# A nanobody against a bacterial LuxR-type domain

A tryptophan closes one helix of the binding site on this target, a bacterial protein with a LuxR-type helix-turn-helix domain. An aspartate and an isoleucine follow in a loop, and a neighboring helix presents a largely polar face. The binder was a nanobody, numbered here sequentially along its chain. All structures and effects described were computed predictions, judged at the interface, and none was measured.

Target sequence: MNSETTKPTQPSPLTRQEHNLLVQLAEGSTRTQVAKAWDISVSRVNLLMREVEKKLGARTTEHAVAIAIRSGWH

Starting nanobody: QVKLEESGGGSVQAGGSLRLSCAASGHTPYYAAMGWFRQVPGKEREGVARINTFSDKTWYADSVRDRFTISQDNAKNTVYLQMNSLKLEDTAIYYCTLLRKSDYDGSWKPKVWGQGTQVTVSS

Predicted starting complex, target first:
Amino acid sequence: MNSETTKPTQPSPLTRQEHNLLVQLAEGSTRTQVAKAWDISVSRVNLLMREVEKKLGARTTEHAVAIAIRSGWH
Amino acid sequence: QVKLEESGGGSVQAGGSLRLSCAASGHTPYYAAMGWFRQVPGKEREGVARINTFSDKTWYADSVRDRFTISQDNAKNTVYLQMNSLKLEDTAIYYCTLLRKSDYDGSWKPKVWGQGTQVTVSS
């Protein structure tokens, strides 16, 4: 048990699709697994991830996930 | 805990229009599509329209093609069904759904259902 109750301190710059991508990656899904589950191309997933990295100022997927966690977005 | 909040149902004269909305909260990434089913009393629920929220690909039942349009606003996590040129036979309870693609046959299976909203078309 125990989700920690954390409310976002500010609005997220990410769309719902972008949040969902980070959630899947944080849970250990590969980009290929995300593409299959969403019925889209891996290239489309990669483009979404680039948009996320740009919006958050992140250099890597791991950095983007860490930013989202620190900001209370999940 | 995924929740669906529907709005926009009601009564309208034949030939009129209605717009249904459905907002998802707590939506998990496993549900790549949203859509509507409808049910006439005494009959099984039938699919009306579906949109893949990641690709924008749509599907429509033949009975509503060219009269209904499904669309989305990703910023609001909301899907809309614009229903034009409504007919008496469109009278039904409309249910918003979240759908997941089946690994077995590739079909889209509804997994979460809204409470339903009544659409009544009168002459």
């Amino acid at each position: 048990m125990n989700s920690e109750t954390t409310k976002p301190t500010q609005p997220s710059p990410l769309t719902r699709q972008e949040h969902n991508l980070l959630v899947q990656l944080a849970e250990g899904s590969t980009r290929t697994q995300v593409a299959k589950a969403w019925d889209i191309s891996v290239s489309r997933v990669n483009l979404l991830m680039r948009e996320v990295e740009k919006k958050l100022g992140a250099r890597t997927t791991e950095h983007a996930v860490a930013i989202a966690i620190r900001s209370g977005w999940h | 805990q995924v929740k669906l909040e529907e709005s926009g149902g009601g009564s309208v004269q034949a030939g009129g229009s209605l717009r249904l909305s459905c907002a998802a909260s707590g939506h998990t990434p496993y549900y790549a599509a949203m859509g509507w089913f409808r049910q006439v009393p005494g009959k099984e629920r039938e699919g009306v329209a579906r949109i893949n929220t990641f690709s924008d690909k749509t599907w429509y039942a033949d009975s509503v093609r060219d009269r209904f349009t499904i669309s989305q606003d990703n910023a609001k996590n909301t899907v809309y069904l614009q229903m034009n040129s409504l007919k008496l036979e469109d009278t039904a309870i409309y249910y918003c759904t979240l759908l997941r693609k089946s690994d077995y046959d590739g079909s889209w299976k509804p997994k979460v259902w809204g409470q339903g909203t009544q659409v009544t078309v009168s002459s």

Each variant was made from the current lead, initially the starting design, and compared with it.

## CDR3 and its neighboring loops

The first variant had proline in place of Lys101, a CDR3 residue that lay against the target's Asp39 and formed a salt bridge with it. As long as this edit was included, the binder was predicted to underperform the current lead. No reliable pose emerged. Proline has neither the charge nor the reach of lysine, so the missing salt bridge was a likely cause.

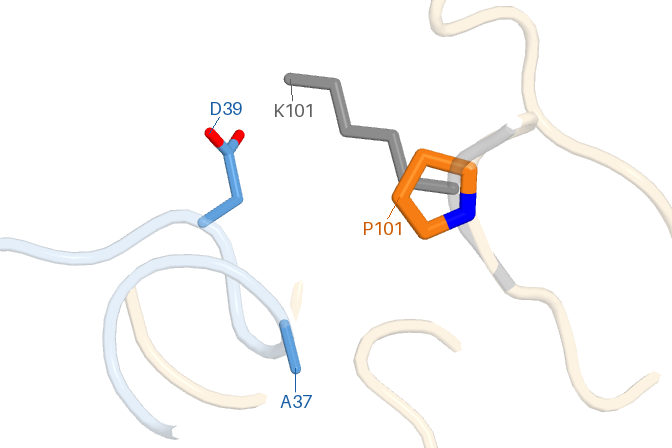
Proline in place of Lys101, laid onto the earlier design's pose near target Ala37 and Asp39, with the old side chain gray, the new one orange and target residues blue. In every panel, a dashed line is a polar contact in that particular model; the text goes by what most predictions agree on, which may be fewer bonds.

Aspartate in place of Tyr104 altered a CDR3 position with no consistent target contact. Binding was examined, and the predicted result was parity with the current lead, which was retained. The aspartate also stayed clear of the target, probably explaining its tolerance, although the binder's Tyr30 now met target Gln24.

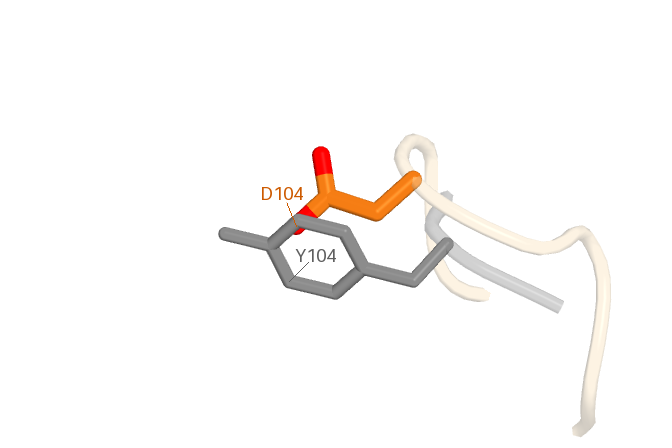
Aspartate in place of Tyr104, with no target residue near enough to draw.

The next variant combined serine in place of Thr53, whose CDR2 backbone hydrogen-bonded to target Gln17, with valine in place of Lys101, the partner of target Asp39. Bearing these edits, the binder was predicted to bind less strongly. It could not be placed with confidence. Valine cannot form a salt bridge, though the serine's share of the loss was unknown.

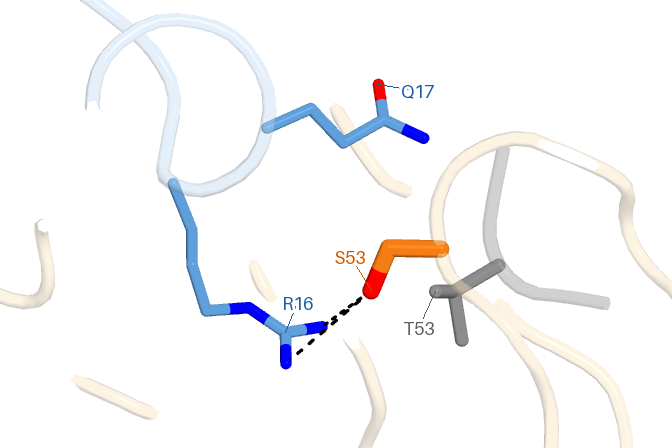
Serine in place of Thr53, with target Arg16 and Gln17.

Aspartate in place of Gly26, a CDR1 residue that grazed target Arg16, came with methionine in place of the salt-bridging Lys101. With both included, the binder was expected to fall short of the current lead. Again the pose was uncertain. Methionine approaches lysine in length but is neutral, hinting that reach alone was insufficient, although the edits were not separated.

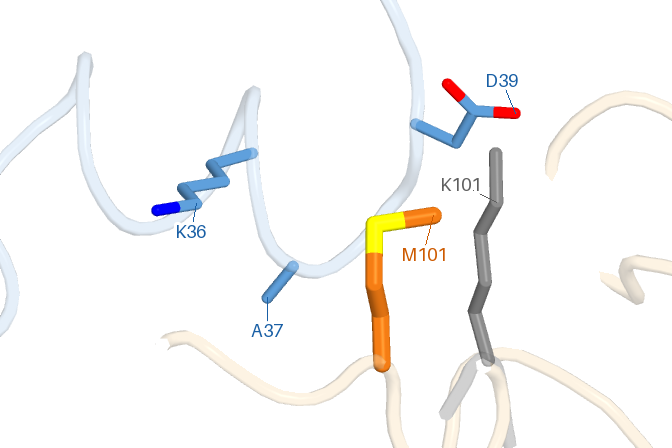
Methionine in place of Lys101, with target Lys36, Ala37 and Asp39.

## CDR2 and the surface around Trp38

Tyrosine in place of Phe54 changed a CDR2 ring that rested on the target's Gln17, Trp38 and Ile40. The computed result for binding was a gain, and this variant became the current lead. The ring kept Gln17 and Trp38, though not Ile40, while the residue added a hydrogen bond to target Asn20 and a backbone one to target Arg44. The binder's Tyr30 also settled against target Gln24. Tyrosine probably suited this partly polar surface because it adds a hydroxyl while preserving aromatic packing.

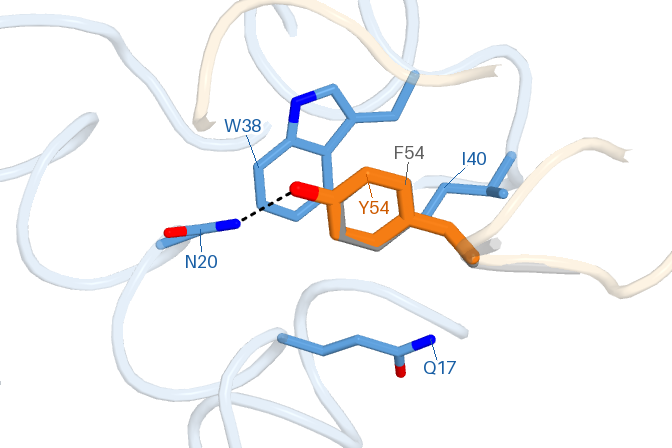
Tyrosine in place of Phe54, with target Gln17, Asn20, Trp38 and Ile40.

Another variant paired aspartate in place of Asn52, which hydrogen-bonded to the backbone of target Trp38, with isoleucine in place of Ser55, which brushed target Ile40 and Arg44. Bearing this pair, the binder was predicted to bind far less strongly. No dependable pose was found. Aspartate lacks asparagine's hydrogen-bond donor and would bring negative charge near target Asp39, but the bulkier isoleucine could also have been responsible.

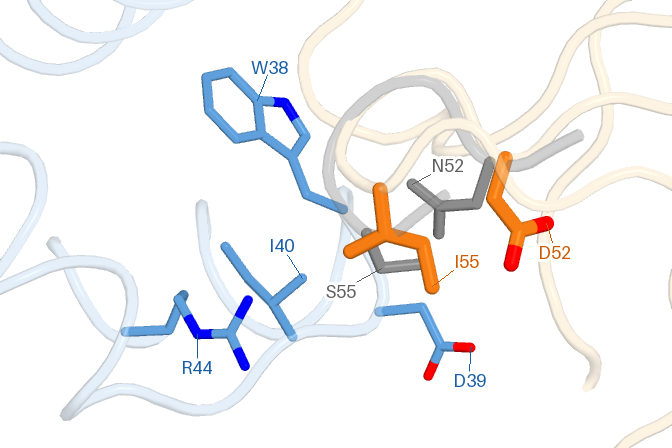
Isoleucine in place of Ser55 and aspartate in place of Asn52, with target Trp38, Asp39, Ile40 and Arg44.

Tyrosine in place of Thr53, the backbone partner of target Gln17, was tried with asparagine in place of Lys101, which paired with target Asp39. As long as these were present, the binder was predicted to trail the current lead badly. The pose shifted, with Tyr53 against target Arg16 and Asn101 against target Ala37. The binder's Tyr30 gained a hydrogen bond to target Trp38, but its Pro29 lost hold of target Asn20, Val23 and Trp38. Either the large ring or the lost charge could have displaced the binder.

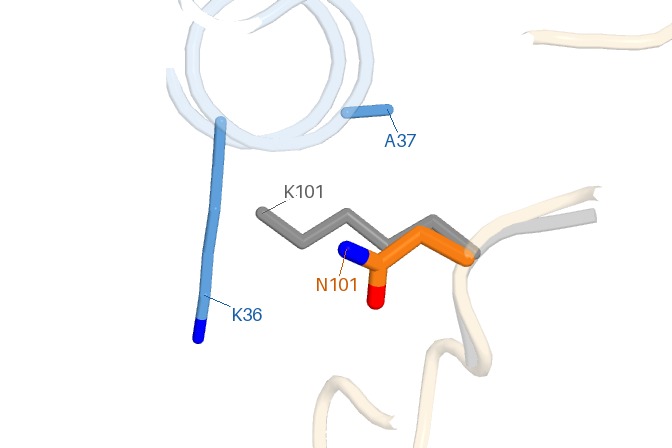
Asparagine in place of Lys101, with the old binder laid onto the new pose beside target Lys36 and Ala37.

Asparagine in place of Tyr30 changed a CDR1 residue that lay on target Gln24 and hydrogen-bonded to target Glu27. It came with isoleucine in place of Tyr54, the ring at target Gln17, Asn20 and Trp38. The modelled result for binding was a loss relative to the current lead. Asn30 hydrogen-bonded to Gln24 instead, and Ile54 packed on target Gln17, Trp38 and Ile40 without hydrogen bonds. The binder's Thr28 gained a backbone bond to Asn20, while its Pro29 lost Asn20 and Trp38. The shorter side chains apparently could not replace both tyrosines' polar contacts.

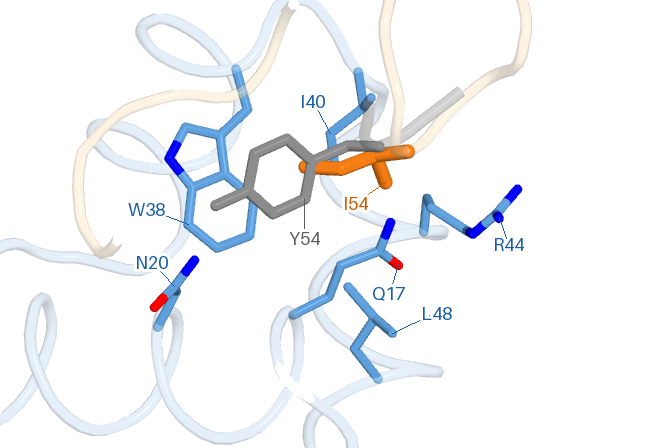
Isoleucine in place of Tyr54, with target Gln17, Asn20, Trp38, Ile40, Arg44 and Leu48.

Phenylalanine in place of Tyr30, the partner of target Gln24 and Glu27, accompanied aspartate in place of Ser55, at the margin of target Ile40 and Arg44. So edited, the binder was predicted to bind less strongly. Phe30 only skimmed Gln24, Asp55 leaned on Ile40 with no salt bridge to Arg44, and the binder's Pro29 left target Val23. Both the missing hydroxyl and a charge beside a hydrophobic residue were plausible costs.

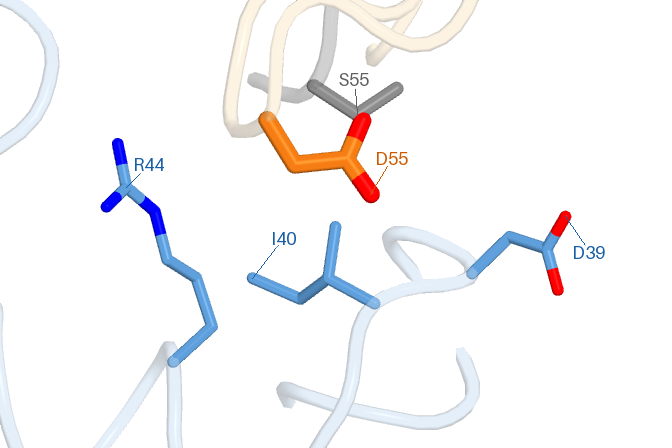
Aspartate in place of Ser55, with target Asp39, Ile40 and Arg44.

Lysine in place of Tyr54 exchanged the ring that touched target Gln17 and Trp38 and bonded to Asn20 and Arg44. With this edit, the binder was expected to underperform the current lead. Lys54 kept the packing and made a backbone hydrogen bond to Gln17, but the binder's Thr53 lost its own, and the bonds to Asn20 and Arg44 disappeared. A flexible chain seemed a poor substitute for a rigid ring with a positioned hydroxyl.

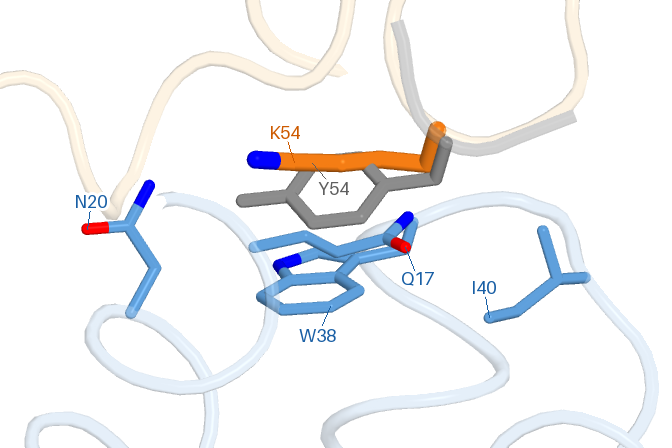
Lysine in place of Tyr54, with target Gln17, Asn20, Trp38 and Ile40.

## The turn from Lys36 to Asp39

Arginine in place of Lys101 and phenylalanine in place of Trp108 changed the CDR3 residues resting on target Asp39. Binding was computed to improve, and both edits passed into the current lead. Arg101 preserved the salt bridge and added a hydrogen bond to the backbone of target Lys36, while Phe108 only grazed Asp39. The binder's Pro29 gained a backbone bond to target Gln24. Arginine's broad guanidinium group can serve several acceptors at once, a plausible benefit, though neither edit was tested alone.

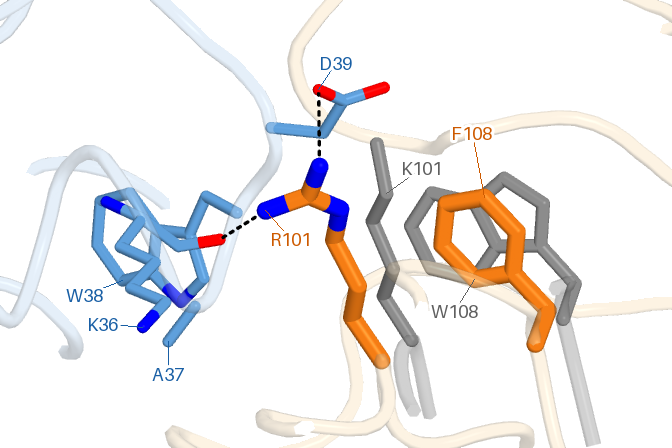
Arginine in place of Lys101 and phenylalanine in place of Trp108, with target Lys36, Ala37, Trp38 and Asp39.

Lysine in place of Tyr54, the partner of target Gln17, Asn20 and Trp38, was next combined with leucine in place of Arg101, which linked target Lys36 and Asp39. Bearing both, the binder was predicted to bind much less strongly. Its placement was unresolved. Lysine had already been unfavorable alone, and removing the salt bridge probably compounded the loss.

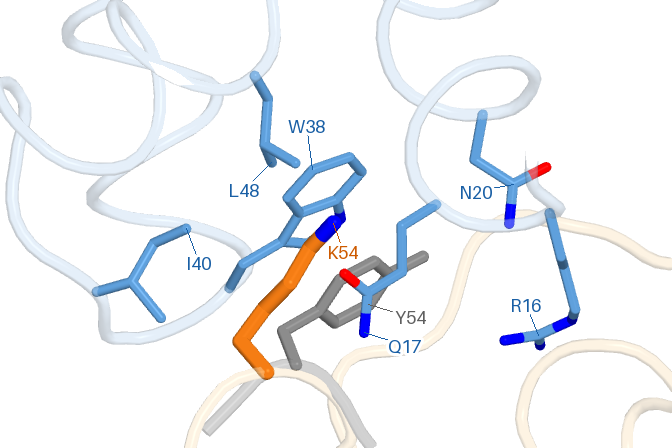
Lysine in place of Tyr54, laid onto the earlier design's pose near target Arg16, Gln17, Asn20, Trp38, Ile40 and Leu48.

Valine in place of Tyr30, which met target Gln24 and Glu27, came with threonine in place of Arg101, at target Lys36 and Asp39. As long as they were included, the binder was predicted to lag far behind the current lead. No convincing pose resulted. Both replacements were likely too short for the original partners, and threonine carried no charge.

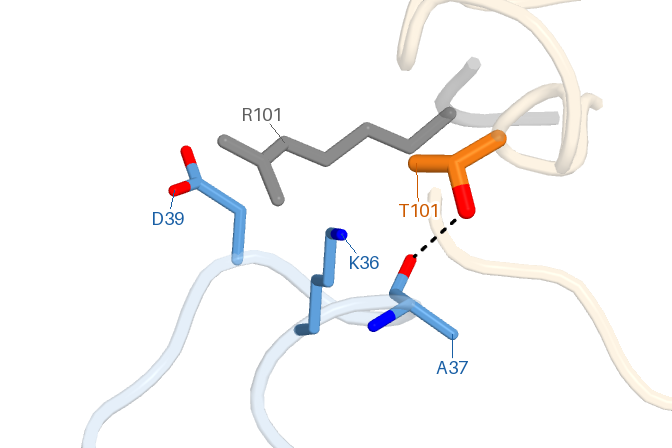
Threonine in place of Arg101, with target Lys36, Ala37 and Asp39.

Tryptophan in place of His27, a CDR1 residue then in faint contact with target Val23 and Glu27, was paired with leucine in place of the salt-bridging Arg101. The predicted result for binding was a large loss. The binder had no well-defined position. Since every neutral residue tried at 101 had accompanied a decline, this revealed little about the tryptophan.

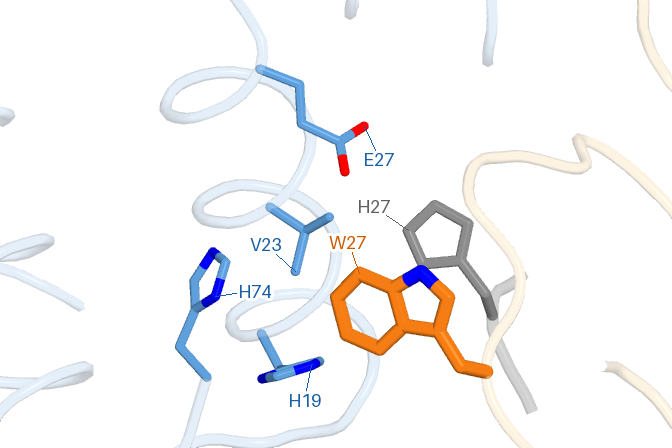
Tryptophan in place of His27, laid onto the earlier design's pose near target His19, Val23, Glu27 and His74.

## Along the site from Arg16

Aspartate in place of Gly26, now without steady target contact, was combined with leucine in place of Thr53, whose backbone bonded to target Gln17. Bearing these edits, the binder was predicted to bind more strongly, and it became the current lead. Leu53 kept that bond and packed on target Arg16, which Asp26 touched only lightly. The binder's His27 gained packing on Arg16 and target His19, plus a backbone bond to Arg16. Meanwhile, its Pro29, Tyr30 and Tyr54 gave up contacts with target Trp38, Gln24 and Arg44, respectively. Leucine may have suited the arginine's hydrocarbon stem and aspartate its charge, but their contributions were not separated.

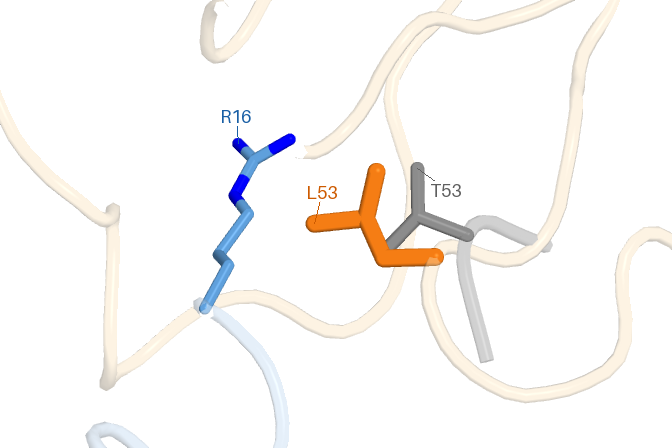
Leucine in place of Thr53, with target Arg16.

Glycine in place of Asp26, at the fringe of target Arg16, came with proline in place of Ala32, a CDR1 residue resting on target Trp38. With this pair, the binder was expected to fall well below the current lead. Gly26 made a backbone bond to Arg16 and Pro32 still touched Trp38, but the binder's His27 lost Arg16 and target His19. Either edit might have reshaped CDR1, since both change backbone flexibility.

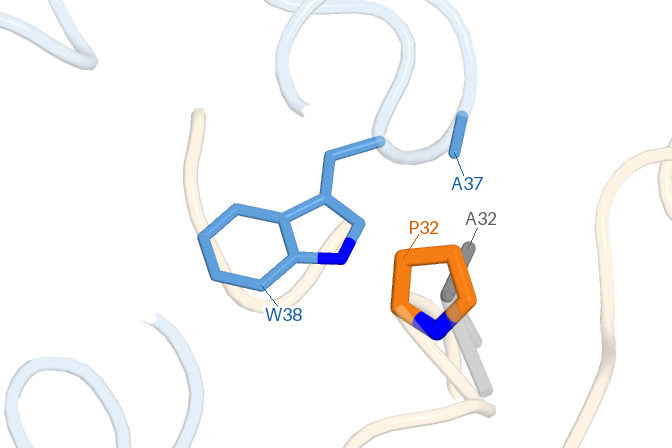
Proline in place of Ala32, with target Ala37 and Trp38.

Alanine in place of Pro29, which lay on target Asn20 and Val23 and bonded to Gln24, accompanied glycine in place of Arg101, which engaged target Lys36, Ala37 and Asp39. The computed result for binding was a steep loss. Ala29 kept the proline's contacts and added a backbone bond to target Trp38, and the binder's Thr28 bonded to Asn20. However, Gly101 scarcely reached Ala37, and the binder's His27 left target Arg16 and His19. The absent arginine was a likely cause, though a looser CDR1 may have contributed.

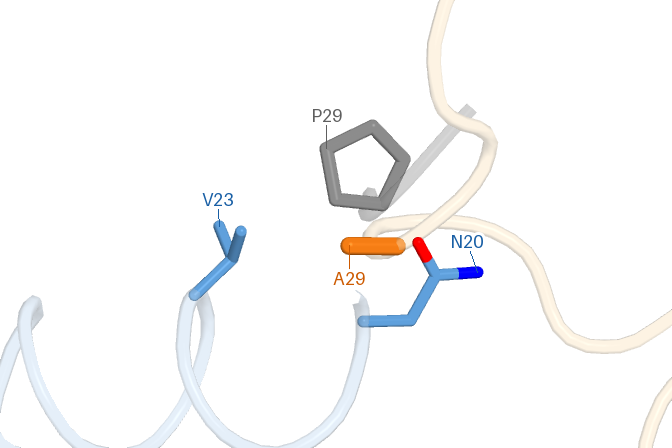
Alanine in place of Pro29, with target Asn20 and Val23.

Serine in place of Arg101 changed only the residue spanning target Lys36, Ala37 and Asp39. Bearing this edit, the binder was predicted to bind far less strongly. Ser101 merely brushed Ala37, and no other contacts were lost. This single edit was strong evidence that the position needed a long, positive side chain.

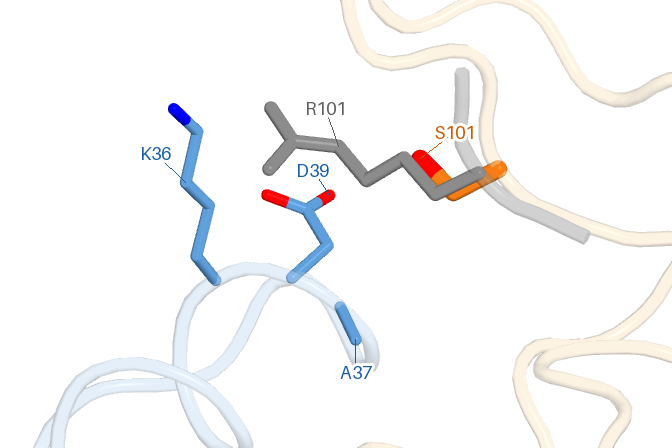
Serine in place of Arg101, with target Lys36, Ala37 and Asp39.

Phenylalanine in place of Tyr54 removed the hydroxyl from a ring that now lay on target Gln17, Asn20, Trp38 and Ile40 and hydrogen-bonded to Asn20. As long as it was included, the binder was predicted to underperform the current lead by a wide margin. The ring's packing survived, but the hydrogen bond vanished and the binder's Tyr30 left target Val23. As with the opposite edit earlier, the hydroxyl appeared to make the difference.

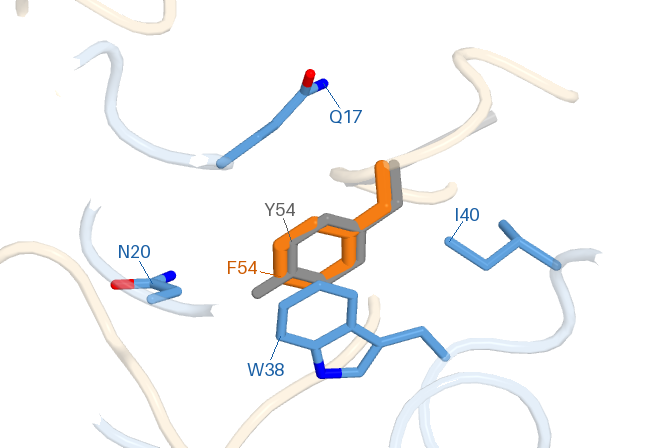
Phenylalanine in place of Tyr54, with target Gln17, Asn20, Trp38 and Ile40.

## What the target asks of a binder

The best design carried Asp26, Leu53, Tyr54, Arg101 and Phe108. It was predicted to bind far better than the starting nanobody, with a confidently modelled interface.

Final nanobody: QVKLEESGGGSVQAGGSLRLSCAASDHTPYYAAMGWFRQVPGKEREGVARINLYSDKTWYADSVRDRFTISQDNAKNTVYLQMNSLKLEDTAIYYCTLLRRSDYDGSFKPKVWGQGTQVTVSS

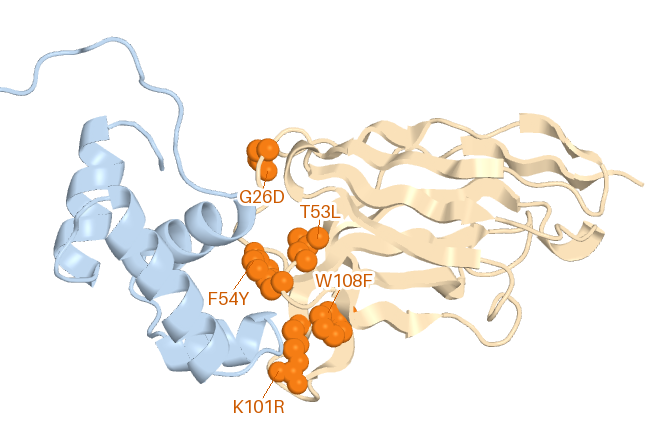
The whole final complex, with the target pale blue, the binder pale orange and the side chains that differ from the start as orange spheres.

The predictions most clearly favored a long cation at binder position 101, facing target Asp39, and tyrosine at 54, packing on target Trp38 while hydrogen-bonding to Asn20. Arginine at 101 also reached the backbone of target Lys36. With less certainty, they favored leucine at 53 and aspartate at 26 near target Arg16, which the binder's His27, Thr28 and framework residues Asn74 and Asn77 also engaged.

Changed only alongside other edits, the binder's Pro29 against target Asn20 and Val23, Tyr30 at target Glu27, and Ala32 and Asn52 at target Trp38 seemed prudent to keep. Position 104 tolerated aspartate, and the best design had a smaller ring at 108. Above all, the predictions argued against neutral residues at 101 and against trading Tyr54 for a side chain that could not both pack on Trp38 and bond to Asn20.